The target was a rhodanese-like domain-containing protein from a Chloroflexota bacterium.

Target sequence: MIQEVDLQRAKELIGEGIPIVDVREQRDYDSAHVPGAVHIPLNDILMDTSILPEGDILFVCNVGVTSRVASEMALAAGRANVYNMSDGTKGWVAEGNPVDSA

Starting nanobody (numbered sequentially, like the target): QVQLQESGGGLVQAGSSLRLACAATGSGFRITFAGWYRQAPGKQRGMVAIIADDGATDYADSVKGRFTISRDNAKNTVYLQMNSLKPEDTATYYCHAVTRRLTAGGLIIKLYWGQGTQVTVSS

Folding the sequences together gives this model.
């Protein structure tokens, strides 16, 4: 089962060094993304899960829907722990957290 | 196995509406996630709209408020209602589905793409 995490838990995982994968389209990623997030569009993950970082992963999209699918694919591919940021980048921004751009 | 067939594309004038349908055929599966992606000439394929099995949706900013995704689980069909079409909506539209099947050996998750349906919006 995917671990759905709220923003507080997501910040804890990020502080512990979990790789962050942003699965949105290029334009959204370039506009604003969680600092440190690596951009791997969902379509690319669905075609080949081997492109994902090793170990546990925190997946992020806009509102947690697309990233949940990426989390399911990673889990099915044999990952032990996968995390989905349920509030997404929109929730992250709405809370006033910092973002990076392109 | 599972096959996705898109329909409902065509050539329309700006401001018109179209309704795309994506029918999933096959046996022994449940769609856990479905979406519509589009690709214009010279562009990368991009997300248009997605819908999860719990009804949660997301839309590309460029279509929000104009397009509505829905699903009919009894028919294994996903729909995209496209209102107020613009020339920039011109693209090949692809249905995408992630299926889930529980077997004696465990959970199987697979992805499928449709063949694509052309939408052309003239000014």
């Amino acid at each position: 089962m995917i671990q759905e995490v709220d923003l507080q838990r997501a910040k804890e995982l990020i502080g512990e060094g979990i790789p962050i994968v942003d699965v949105r389209e290029q334009r959204d990623y370039d506009s604003a993304h969680v600092p440190g997030a690596v951009h791997i569009p969902l379509n690319d993950i669905l075609m080949d899960t081997s492109i994902l970082p090793e170990g546990d992963i925190l997946f992020v999209c806009n509102v947690g829907v697309t990233s949940r699918v990426a989390s399911e694919m990673a889990l099915a591919a044999g990952r032990a722990n996968v995390y989905n940021m349920s509030d997404g980048t929109k929730g992250w921004v709405a809370e006033g957290n910092p973002v990076d751009s392109a | 196995q599972v096959q996705l067939q898109e329909s409902g594309g065509g050539l329309v004038q700006a401001g018109s509406s179209l309704r795309l349908a994506c029918a999933a055929t096959g046996s022994g599966f449940r769609i856990t996630f479905a979406g519509w992606y589009r690709q214009a000439p010279g562009k990368q394929r991009g997300m248009v709209a997605i819908i999860a099995d719990d009804g949660a949706t997301d839309y590309a900013d460029s279509v929000k408020g104009r397009f509505t995704i829905s699903r009919d689980n009894a028919k294994n069909t996903v729909y995209l209602q496209m209102n107020s079409l613009k020339p920039e909506d011109t693209a090949t539209y692809y249905c995408h589905a992630v299926t889930r099947r529980l077997t004696a050996g465990g959970l199987i998750i697979k992805l499928y793409w449709g063949q694509g349906t052309q939408v052309t919006v003239s000014s």

All structures and outcomes here were computed rather than measured, and may not reflect real binding.

## Mutant 1

Predicted affinity after F33H/D53S/D54T/V98T stood below that of the starting design, the initial running best. Binder Phe33 had rested against target Val65 and Val69, and binder Asp54 had formed a salt bridge with target Arg68. The mutant could not be placed reliably, so the cost of each change remained unknown.

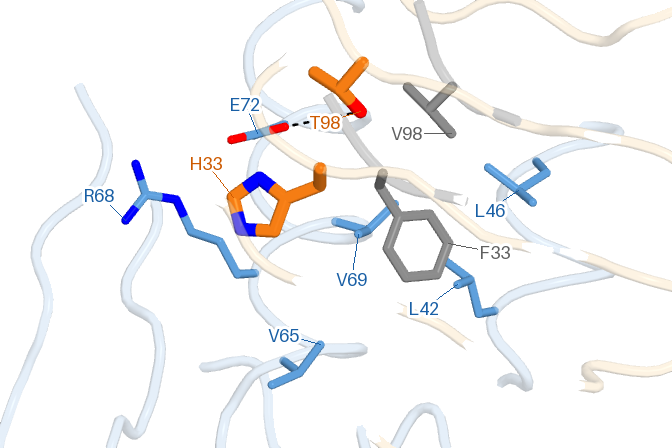
F33H and V98T near target Val65, Arg68, Val69 and Glu72, with old side chains gray, new ones orange and target residues blue. Throughout, dashed lines are the polar contacts of just the one model drawn; some don't hold up in repeat predictions, and the text doesn't count them.

## Mutant 2

Against the running best, F33Y/I50P/V98T/L111F likely tied on binding. Tyr33 in CDR1 met target Arg68, Val69 and Glu72 but left Val65, while Pro50 kept target Val65 and lost Thr66. In CDR3, Thr98 reached target Glu72, and Phe111 exchanged target Leu46 for Met73. Gains and losses may have cancelled.

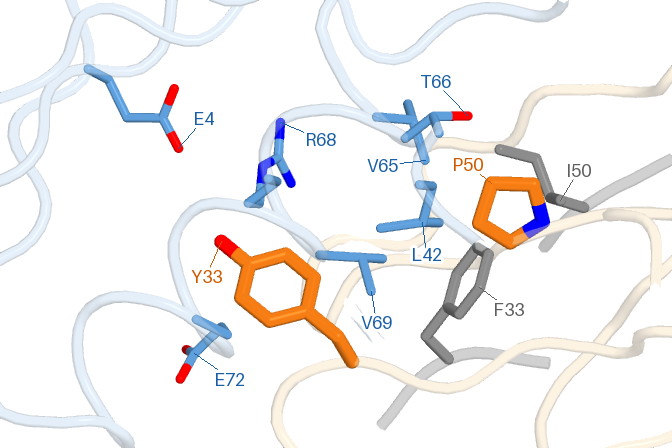
F33Y and I50P near target Val65, Thr66, Arg68, Val69 and Glu72.

## Mutant 3

With F33Y/A56W/T57Y/I109L, modelled binding appeared essentially unaffected. The nanobody shifted, placing Tyr33 against target Val65 and Thr66, and Trp56 against Val65. Tyr57 only grazed the target, and Leu109 traded target Ala76 for Met73. Framework contacts also rearranged, with no evident net benefit.

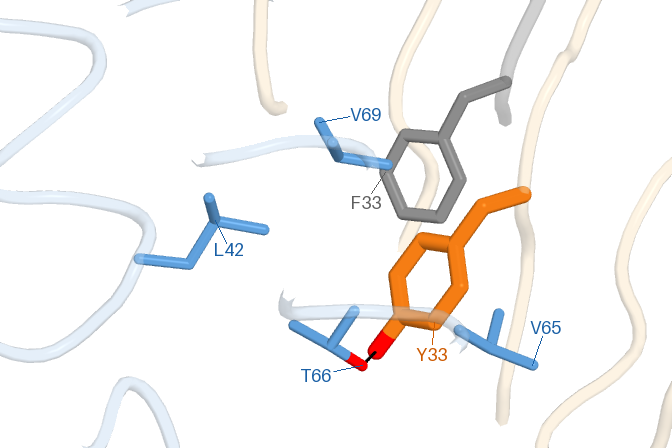
F33Y near target Val65, Thr66 and Val69.

## Mutant 4

Expected affinity after D54E/A56L/D58N/H96V fell below that of the running best. Two CDR2 contacts had been at stake: Asp54 with target Arg68, and Asp58 with target Val63. The other two positions had been marginal. No dependable binding geometry emerged, leaving the cause unresolved.

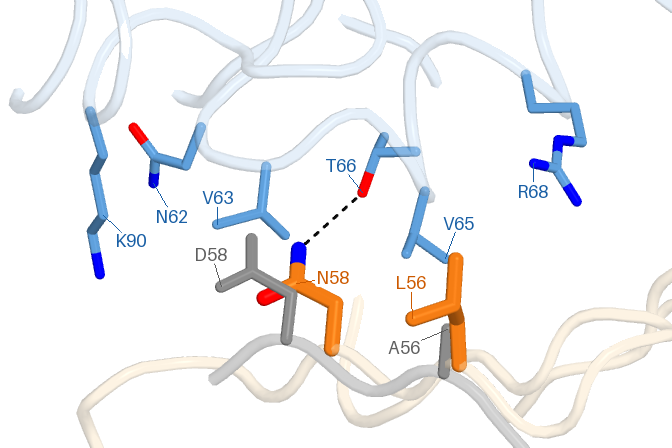
D58N and A56L near target Val63, Val65, Thr66 and Arg68.

## Mutant 5

F33M was predicted to win on binding by a large margin, and became the running best. Met33 kept target Val69 and exchanged Val65 for Arg68. As the nanobody repositioned, its Ile50 gained target Val69, its Tyr37 gained Leu46, and its Asp58 moved from Val63 to Val65, although two CDR3 contacts lapsed. A flexible, unbranched hydrophobic side chain probably fitted this helical surface better than a rigid ring.

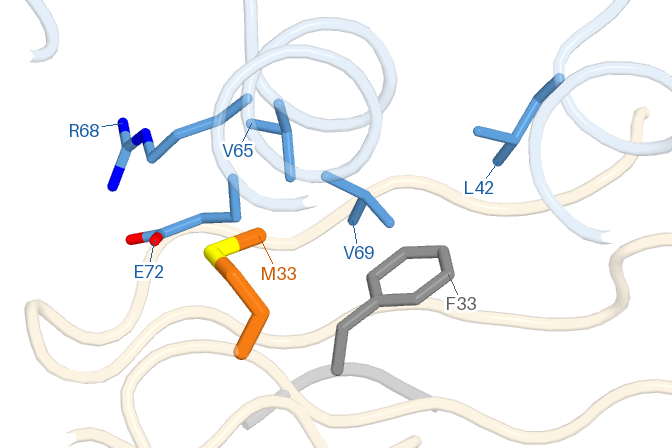
F33M near target Val65, Arg68, Val69 and Glu72.

## Mutant 6

In the presence of T32S/T57V/D58E/H96L, computed binding appeared enhanced, and all four changes joined Met33 in the running best. Glu58 retained the aspartate's contact with target Val65 and hydrogen bond to Thr66, adding Val63 and a hydrogen bond to the Thr66 backbone. Ser32 preserved a hydrogen bond to target Glu72, and Val57 stayed peripheral. Binder Leu111 took over target Leu46 as positions 37 and 96 left it. Glutamate's longer reach plausibly helped, but no change was isolated.

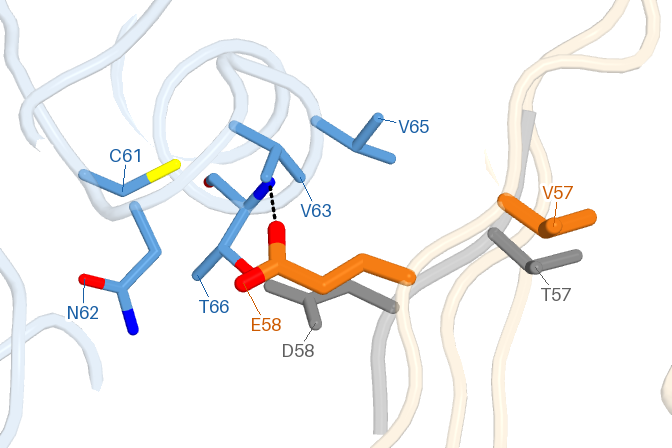
D58E and T57V near target Val63, Val65 and Thr66.

## Mutant 7

Predicted affinity after S32T/M33H/V57T/I109L stood far below that of the running best. Thr32 lost the hydrogen bond to target Glu72, His33 lost Arg68, and Leu109 exchanged Leu75 for Met73. Binder Val98 and Arg100 also disengaged from Glu72, suggesting that disruption around this glutamate contributed.

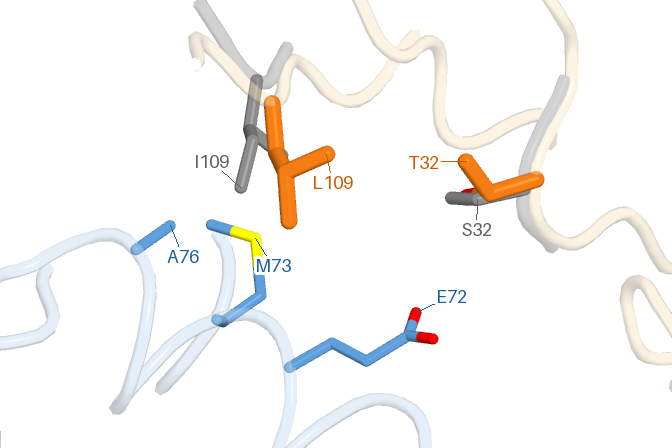
I109L and S32T near target Glu72, Met73 and Ala76, with the old binder overlaid on the new pose.

## Mutant 8

Against the running best, R100L likely lost heavily on binding. Arg100 in CDR3 had formed a salt bridge with target Glu72, whereas Leu100 made no lasting contact. This single change suggested that the charge pair mattered and that hydrophobic bulk could not replace it.

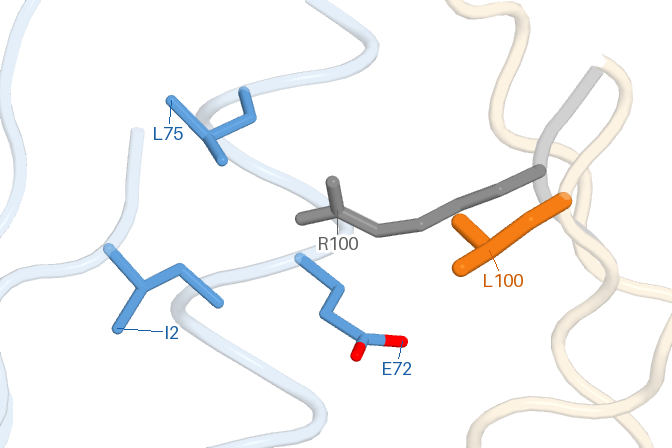
R100L near target Ile2, Glu72 and Leu75.

## Mutant 9

With I50Y/E58R/V98A/R100F, modelled binding appeared greatly diminished. The changes enlarged a residue lying against target Val65 and Val69, reversed the charge beside Thr66, shortened a side chain touching Met73 and removed the salt-bridge partner of Glu72. The complex was too uncertain to interpret, though losing Arg100 had already been costly alone.

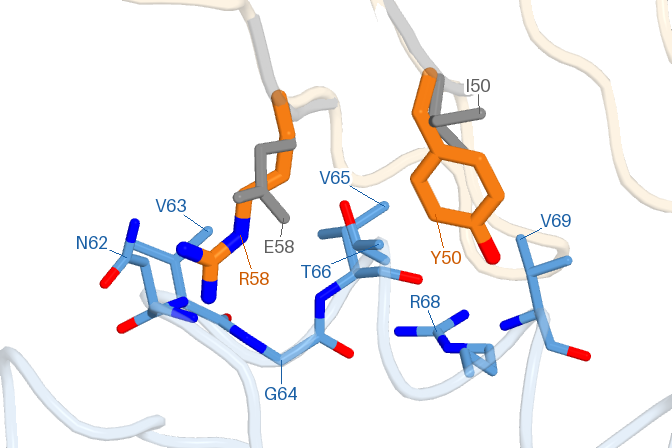
E58R and I50Y near target Val63, Val65, Thr66 and Val69, with the mutant overlaid on the earlier pose.

## Mutant 10

Expected affinity after D54T/V57D/E58G/I109Y lay far below that of the running best, and no trustworthy pose was obtained. The mutant lacked the carboxylates that had engaged target Arg68 and Thr66, and carried a bulky ring where Ile109 had met target Glu72, Leu75 and Ala76. Any of these could have contributed.

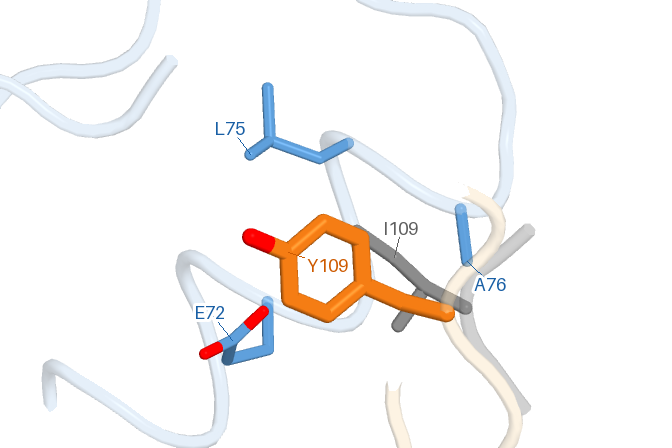
I109Y near target Glu72, Leu75 and Ala76, with the mutant overlaid on the earlier pose.

## Mutant 11

The reversion M33F was predicted to lose badly to the running best on binding. Phe33 kept target Arg68 and Val69 and added Glu72, but a backbone hydrogen bond between binder Arg45 and target Asn43 disappeared. The ring may have altered how the nanobody sat, and its extra contact did not compensate.

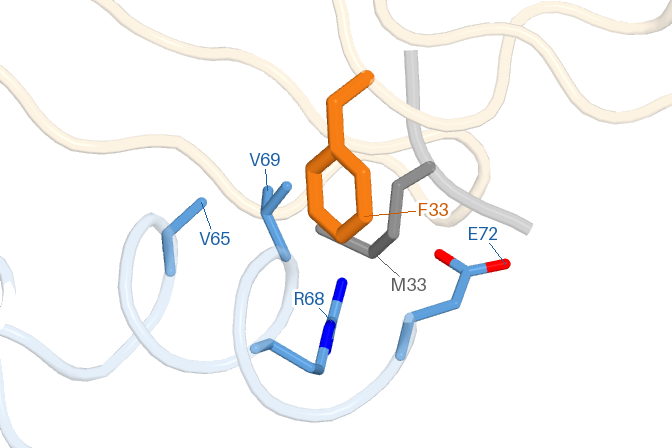
M33F near target Arg68, Val69 and Glu72.

## Mutant 12

In the presence of L107Y, computed binding appeared diminished. Neither side chain at this CDR3 position engaged the target consistently, so the contacts did not explain the result.

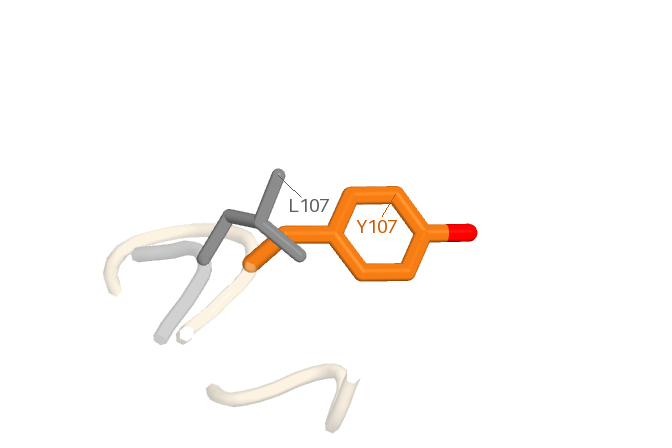
L107Y, with no target residue close enough to be drawn.

## Mutant 13

Predicted affinity after L111V stood far below that of the running best. Leu111 in CDR3 had spanned target Leu46 and Met73, whereas Val111 reached only Met73. The shorter side chain probably left this hydrophobic patch incompletely covered.

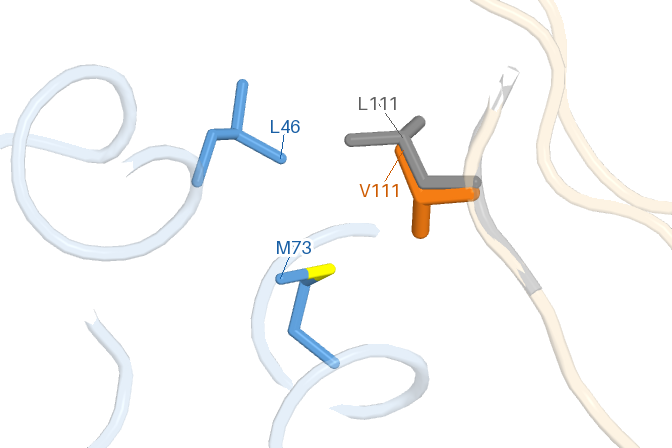
L111V near target Leu46 and Met73.

## Mutant 14

Against the running best, M33H likely lost on binding by a wide margin. Like phenylalanine, His33 touched target Arg68, Val69 and Glu72. No contact was lost, but the similar results with both rings suggested that shape and flexibility mattered here.

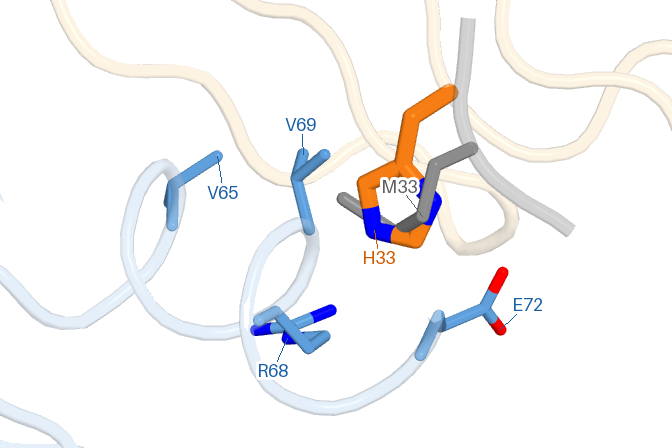
M33H near target Arg68, Val69 and Glu72.

## Mutant 15

With I50N/D53F/I109D/L111I, modelled binding appeared sharply diminished. Asn50 traded target Val65 and Val69 for a hydrogen bond to Thr66, Phe53 stayed unengaged, and Ile111 lost target Leu46. Asp109 put negative charge beside target Glu72. The shifted pose also brought binder Arg100 near target Arg68, and broke the Ser32 hydrogen bond and Asp54 salt bridge. Repulsion and lost hydrophobic contact probably both contributed.

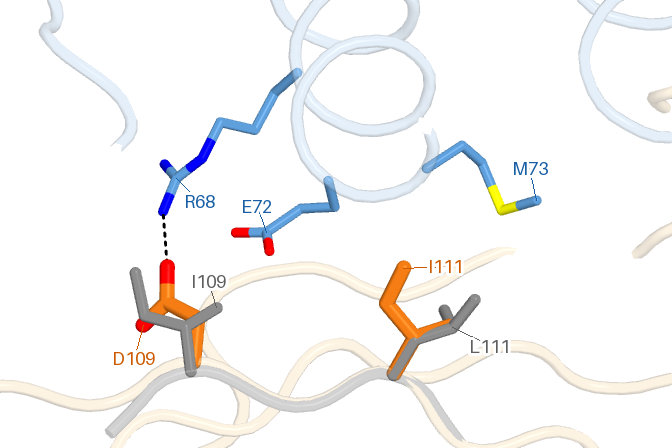
I109D and L111I near target Arg68, Glu72 and Met73, with the old binder overlaid on the new pose.

## Mutant 16

Expected affinity after A56L/V57N/R100K/L111F fell far below that of the running best. Leu56 and Asn57 only brushed the target, and Lys100 kept the salt bridge to target Glu72. Phe111 retained target Met73 but lost Leu46, echoing L111V, although a cost from lysine or the CDR2 changes could not be excluded.

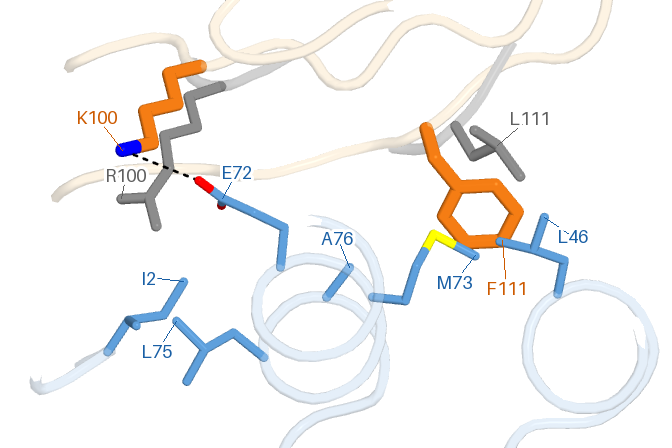
L111F and R100K near target Leu46, Glu72 and Met73.

## Mutant 17

V57L likely tied with the running best on binding and was not kept. Valine had skimmed target Val65, and leucine skimmed Val63 as well, consistent with a tolerant position at the edge of the interface.

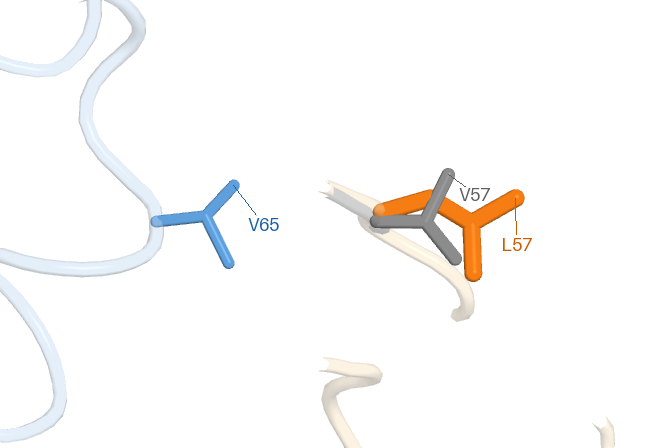
V57L near target Val65.

## Final design and target preferences

The best design overall was mutant 6, carrying T32S/F33M/T57V/D58E/H96L. It had a confidently modelled interface and was predicted to bind far better than the starting nanobody.

Final sequence: QVQLQESGGGLVQAGSSLRLACAATGSGFRISMAGWYRQAPGKQRGMVAIIADDGAVEYADSVKGRFTISRDNAKNTVYLQMNSLKPEDTATYYCLAVTRRLTAGGLIIKLYWGQGTQVTVSS

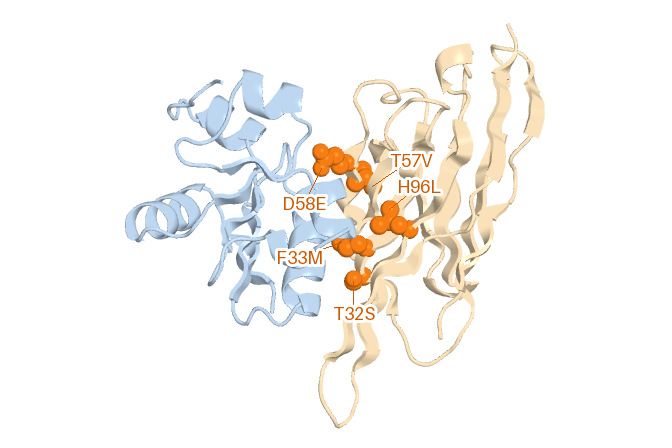
The whole final complex, with the target pale blue, the binder pale orange and side chains that differ from the start as orange spheres.

The predictions favored hydrophobic side chains of suitable shape against the target's helices, flanked by complementary charges. Single changes gave the firmest support: flexible Met33 against target Arg68 and Val69, Leu111 spanning target Leu46 and Met73, and positively charged Arg100 opposite target Glu72.

With support only from contacts and combined changes, the predictions also favored aliphatic Ile50 on target Val65 and Val69, Val98 on Met73, and Ile109 on Leu75 and Ala76. The accompanying polar pairs were binder Asp54 with target Arg68, binder Glu58 with target Thr66, and binder Ser32 with target Glu72. Binder position 57 accepted either valine or leucine.

The predictions disfavored replacing Met33 with a ring, shortening Leu111, exchanging Arg100 for a hydrophobic residue and, for unexplained reasons, placing tyrosine at binder position 107. More tentatively, they argued against putting negative charge beside target Glu72.